# A nanobody against high-potential iron-sulfur protein

The starting design is a 124-residue nanobody that rests all three of its binding loops, the CDRs, against the high-potential iron-sulfur protein of Allochromatium vinosum. All structures and binding outcomes here come from computation, and none has been measured.

Target sequence: SAPANAVAADDATAIALKYNQDATKSERVAAARPGLPPEEQHCANCQFMQADAAGATDEWKGCQLFPGKLINVNGWCASWTLKAG

Starting binder sequence: EVQLVESGGGVVQPGRSLRLSCAASGFTFEFYAMHWVRQAPGKGLEWIGYIFLKGITDYNPSLKSLVTISRDDSTNTLYLQMNSLRAEDTAIYYCAKGEDPGAGYRGIEGLAYWGKGTLVTVSS

Predicted starting complex, target first:
Amino acid sequence: SAPANAVAADDATAIALKYNQDATKSERVAAARPGLPPEEQHCANCQFMQADAAGATDEWKGCQLFPGKLINVNGWCASWTLKAG
Amino acid sequence: EVQLVESGGGVVQPGRSLRLSCAASGFTFEFYAMHWVRQAPGKGLEWIGYIFLKGITDYNPSLKSLVTISRDDSTNTLYLQMNSLRAEDTAIYYCAKGEDPGAGYRGIEGLAYWGKGTLVTVSS
């Protein structure tokens, strides 16, 4: 289940960035952000994901765009940016 | 209607500093990554960097020591501070953004809206 500090669906930043904790339900195909095919894009490979945030688990990690909160690693948002090698 | 208007260009001597501004309107400025890009005479576009939510910035590694990008969301204004200018920094400087409110990426791919640019000439 989602942790208490998971990004809520009504979070203003989440709405503005079209965040969905399930990338398969997101707008990633329509957005067509560069770097990977849309179906391969998710928070786990995003530049802004933070693996060592407080309360992080294998499924729930931090994100620079949502300080103090957790995103699902299988999620996606319109800010998705391929993590640099 | 998205509008981006750069200002602050002009002729400066080598070694001096210059701050450029970009006035933005027609969109919710605070949620967009905003980029600076330049084009030196006879050369291609060179991505400088972006600034996004929560003070997140990223810069072209070759320019990182020369520039600082900042923003003022209360006035919808994007800034580029350039220090220790050299003749090779002579260029038209553009502010730009993508179609989506998301963060930018390193480079110019996906930048859909551009200002007309402001010319900076570094000459002794």

Numbering runs sequentially along each chain, not by an antibody scheme. In CDR1, binder F31 leans on A16 in a target helix. In CDR2, binder F52, L53, K54 and I56 cover a largely nonpolar patch around target L17, F48, L65 and P67, while binder Y50 hydrogen-bonds to target Q47. In CDR3, binder A103, Y105 and E109 meet the target's loops at R33, P34, F48 and T81.

## CDR2 and its neighbours in CDR3

What happens when the first trial puts F52->I + P101->I into the binder?

Prediction: The variant probably ranks lower, so the start remains the running best. Binder F52 spans target F48, L65 and S79, whereas I52 reaches only F48. Binder I101 settles against target L17, which the proline only grazes, and contacts elsewhere are both gained and lost. Isoleucine may cover this patch less well than a broad ring, but either mutation could be responsible.

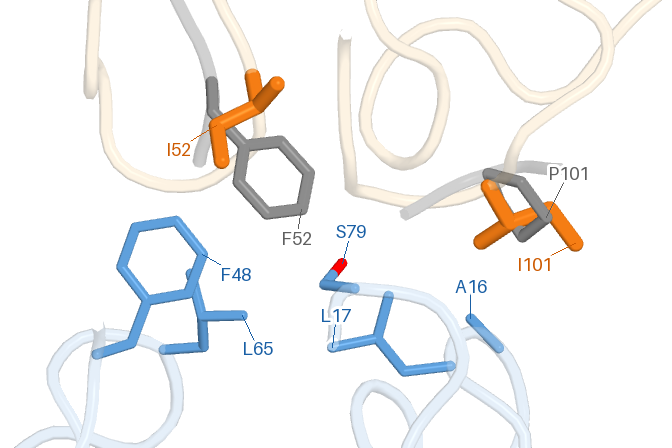
Binder F52->I + P101->I beside target A16, L17, F48, L65 and S79, with old side chains in gray, new ones in orange and target residues in blue. Dashes in these pictures mark polar contacts in a single prediction; a bond that most other predictions lack is treated as absent in the text.

How does the binder fare with K54->R + I108->V?

Prediction: Predicted affinity is higher, and both mutations are carried forward. Binder K54 lies against target P67. R54 keeps that contact, rests on target L65, and hydrogen-bonds to target T13 and the L65 backbone. Arginine's flat tip offers several hydrogen-bond donors, which plausibly suits this polar edge of a nonpolar patch. Binder position 108 has no lasting target contact in either form, though a contribution from it cannot be excluded.

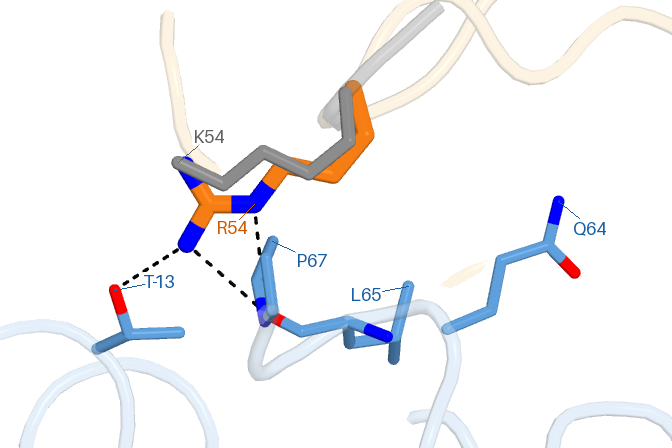
Binder K54->R beside target T13, Q64, L65 and P67.

What follows from D100->E + A103->H in CDR3?

Prediction: The ranking is about level, and the running best stands. Binder D100 brushes target R33, while E100 brushes target K18. Binder H103 retains alanine's contacts with target F48 and S79, and adds hydrogen bonds to target T81 and, through backbone, R33. Extra contacts alone do not guarantee a better prediction.

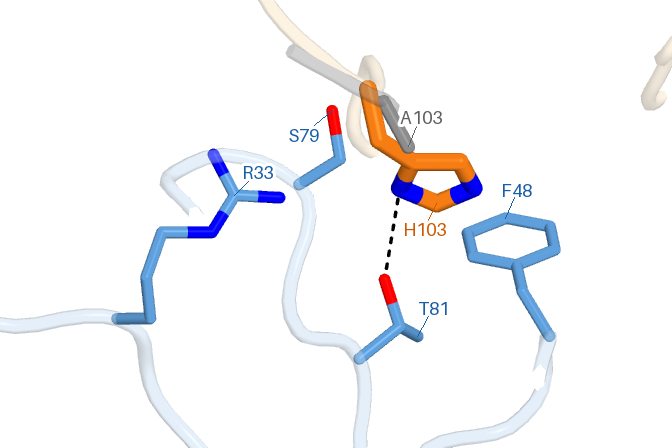
Binder A103->H among target R33, F48, S79 and T81.

Where does R54->G + E99->D leave the binder?

Prediction: It comes out behind in the prediction and is set aside. Binder G54 makes a backbone hydrogen bond to target Q64, but gives up arginine's contacts with target T13, L65 and P67. Neither acid at binder position 99 steadily touches the target, so the missing arginine is the likelier cause.

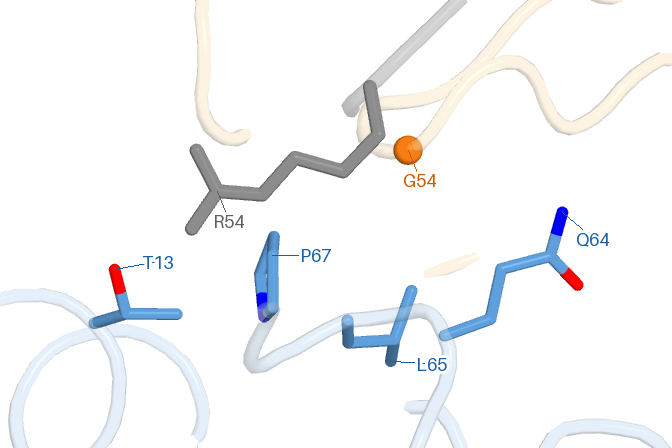
Binder R54->G near target T13, Q64, L65 and P67.

And what about valines in CDR2, R54->V + I56->V?

Prediction: The pair is predicted to impair binding and is not kept. Binder V54 retains only target P67, with no side-chain donor for hydrogen bonds. Binder V56 still meets target F48 but loses isoleucine's contact with target Q64. Shorter reach may matter at both positions.

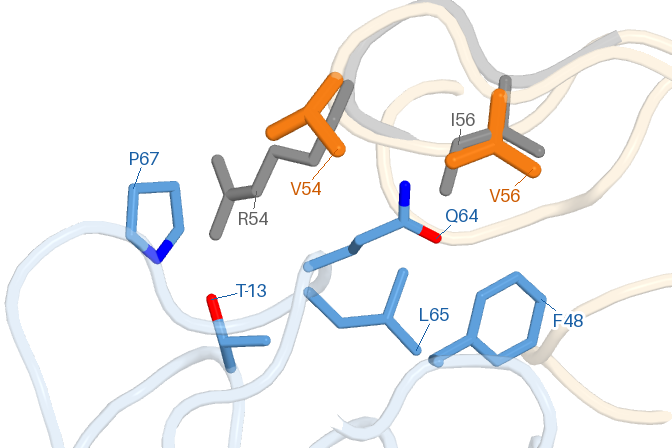
Binder R54->V + I56->V with target T13, F48, Q64, L65 and P67.

## The middle of CDR3

What does binder D100->E do by itself?

Prediction: It ranks higher and joins the running best. Where aspartate only skims target R33, glutamate forms a salt bridge with target K18. Its extra methylene presumably brings the same negative charge within reach of a positive partner. Since this mutation paired with A103->H leaves the ranking level, the histidine appears to offset its benefit.

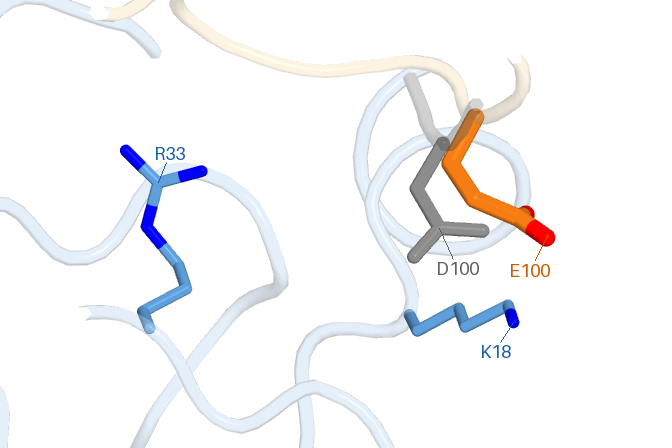
Binder D100->E with target K18 and R33.

How does the model respond to I56->L + A103->W in the binder?

Prediction: This variant is more likely to bind, by the model, and becomes the running best. Binder L56 touches target F48 and Q64, just as isoleucine does. Binder W103 lies against target R33, P34 and S79, giving up alanine's backbone hydrogen bonds and its contact with target F48. Binder Y105 meanwhile lets go of target R33 and P34. A broad indole ring stacks well against arginine and proline, which may outweigh those losses, although this trial does not separate the mutations.

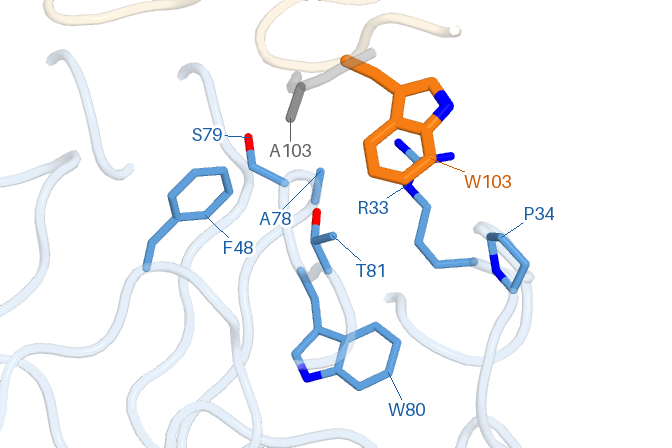
Binder A103->W among target R33, P34, F48, A78, S79, W80 and T81.

What if the binder keeps L56 and takes W103->A?

Prediction: Predicted affinity is far lower, so W103 stays. Alanine touches target F48 and S79, with a backbone hydrogen bond to the latter, but no longer covers target R33 and P34. Among other shifts, binder E100, which pairs with target R33 in the running best, switches to target K18. This lone mutation shows that tryptophan matters in this setting, probably through the surface it covers.

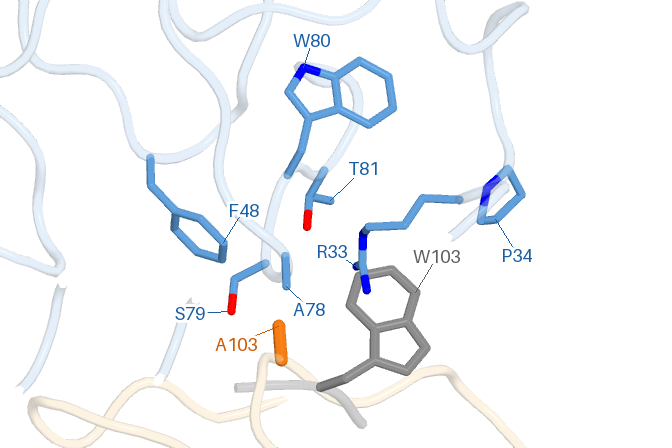
Binder W103->A among target R33, P34, F48, A78, S79, W80 and T81.

## CDR2 and the rim of the interface

Which way does binder E30->Y + R54->V move the ranking?

Prediction: The variant ranks far lower and is dropped. The model cannot place it on the target with confidence, so no new contacts can be read. In the running best, binder E30 has no stable target contact, while R54 engages target T13, L65 and P67. Losing arginine is a reasonable suspect, but the earlier V54 variant still has a defined pose, so Y30 or the changed background may contribute.

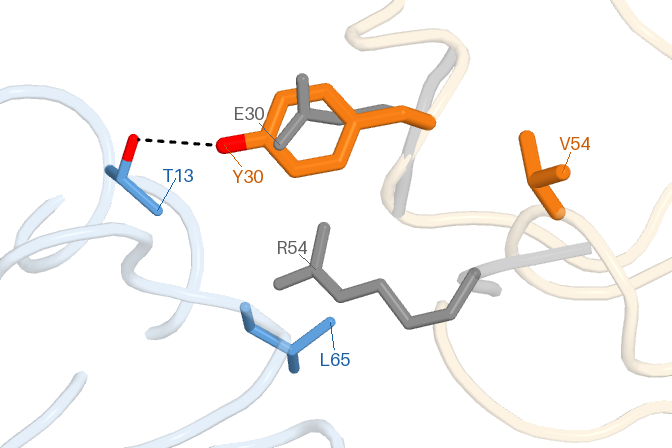
Binder E30->Y + R54->V near target T13 and L65, with the old binder laid onto the new pose.

What comes of L56->I + G110->D in the binder?

Prediction: Binding is less likely, by the model, and neither mutation is kept. Binder position 56 meets target F48 and Q64 either way, and position 110 makes no persistent contact. Binder W103 loses target S79, while binder Y105 gains target Q47 and T81. These contacts do not clearly explain the result.

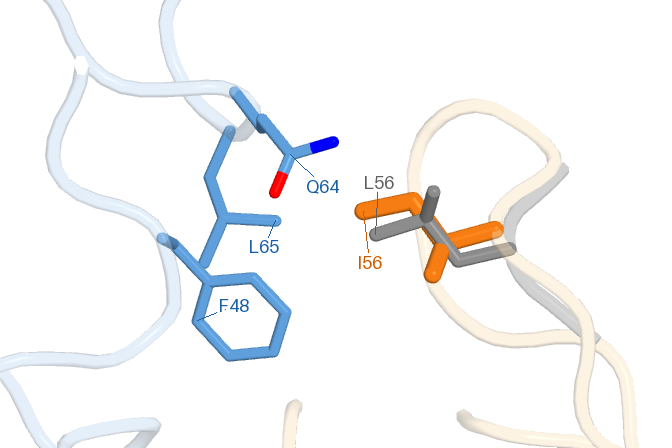
Binder L56->I beside target F48, Q64 and L65.

How do R54->L + D58->N play out in CDR2?

Prediction: The pair comes out far behind in the prediction, leaving the running best unchanged. Again the model finds no reliable placement. Leucine cannot supply arginine's hydrogen bonds to target T13 and the L65 backbone, an explanation that also fits glycine and valine. Binder D58 has no regular target partner, but removing its charge may still play a part.

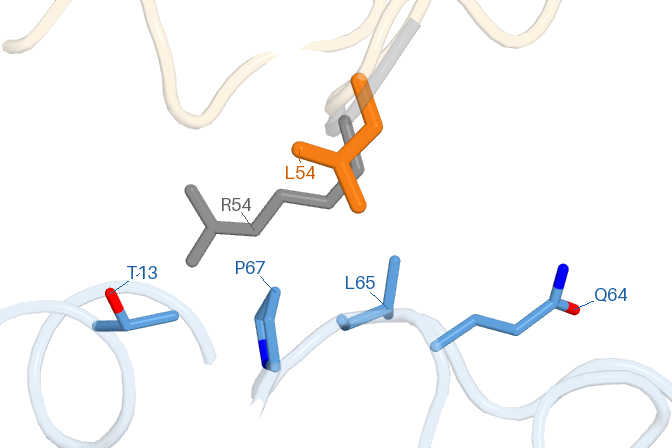
Binder R54->L near target T13, Q64, L65 and P67.

## CDR1 and the CDR3 glycines

What is the effect of binder G104->L?

Prediction: Predicted affinity is essentially unchanged, and glycine stays. Binder G104 has no sustained target contact, whereas leucine reaches target F48. At the same time, binder F52 trades target F48 for L17, and binder W103 slips off target P34 and S79. The gains and losses seem to cancel.

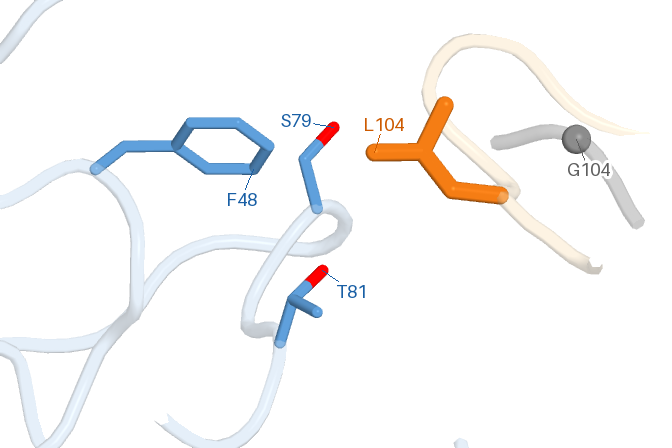
Binder G104->L beside target F48, S79 and T81.

In CDR1, what does F31->V do?

Prediction: It is predicted to impair binding severely, so F31 is retained. The phenylalanine lies along the target helix across A12, T13 and A16, while valine reaches only A16. Despite some gains elsewhere, the binder also loses the E100 salt bridge to target R33, the G102 hydrogen bond to target S79 and the F52 contact with target F48. The ring may therefore help seat the whole binder.

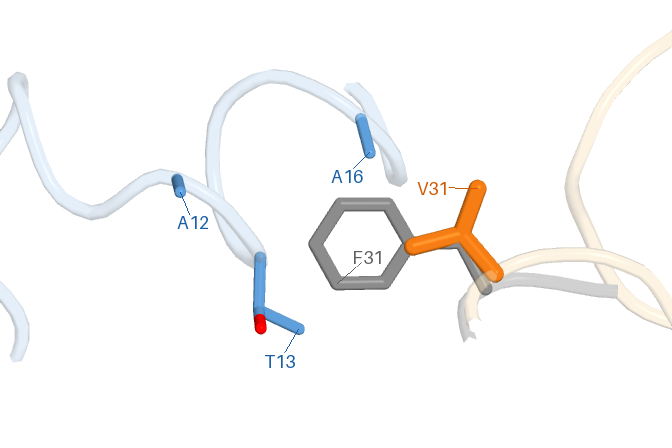
Binder F31->V against target A12, T13 and A16.

Where does binder G102->Y land?

Prediction: It ranks far lower and is not adopted. Tyrosine preserves glycine's backbone hydrogen bond to target S79 and adds contact with target A16 and L17. However, binder F31 loses its hold on target A12, T13 and A16. The new ring apparently crowds F31 off the helix, which fits the cost of shortening F31 itself.

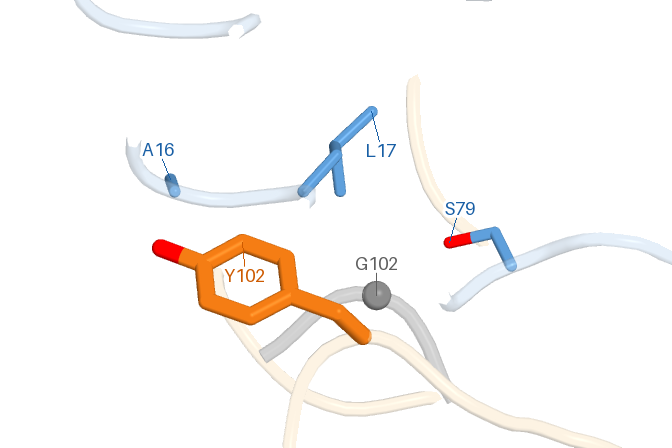
Binder G102->Y with target A16, L17 and S79.

## The whole interface

The overall best design carries K54->R + I56->L + D100->E + A103->W + I108->V. It ranks far higher than the start, and its interface is predicted with confidence.

Final binder sequence: EVQLVESGGGVVQPGRSLRLSCAASGFTFEFYAMHWVRQAPGKGLEWIGYIFLRGLTDYNPSLKSLVTISRDDSTNTLYLQMNSLRAEDTAIYYCAKGEEPGWGYRGVEGLAYWGKGTLVTVSS

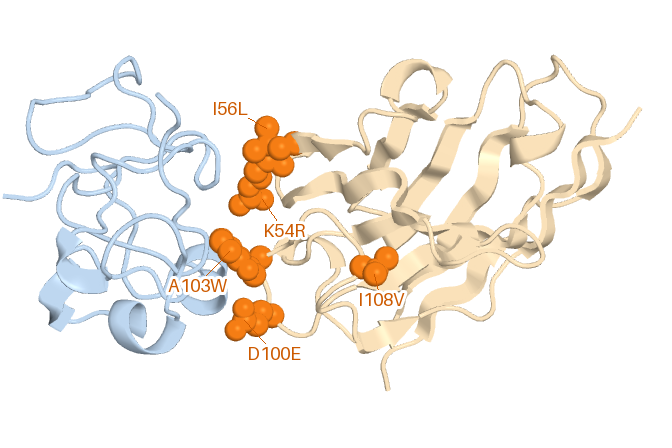
The final complex, with the target in pale blue, the binder in pale orange and side chains that differ from the start as orange spheres.

So what does this target want from a binder? The predictions most clearly favor aromatic side chains at binder positions 31 and 103: phenylalanine along the target helix, and tryptophan across target R33, P34 and S79. They also favor glutamate at binder position 100, long enough to reach target K18 or R33.

In CDR2, they favor binder R54, hydrogen-bonded to target T13 and the L65 backbone, though it is never varied alone. Beside it, binder F52, L53 and L56 provide nonpolar cover for target L17, F48 and L65, with less evidence for those exact side chains.

The predictions argue against shrinking the binder's rings at 31 and 103, replacing R54 with glycine or an aliphatic residue, and putting a bulky ring in place of G102, where new contacts appear to come at the expense of F31.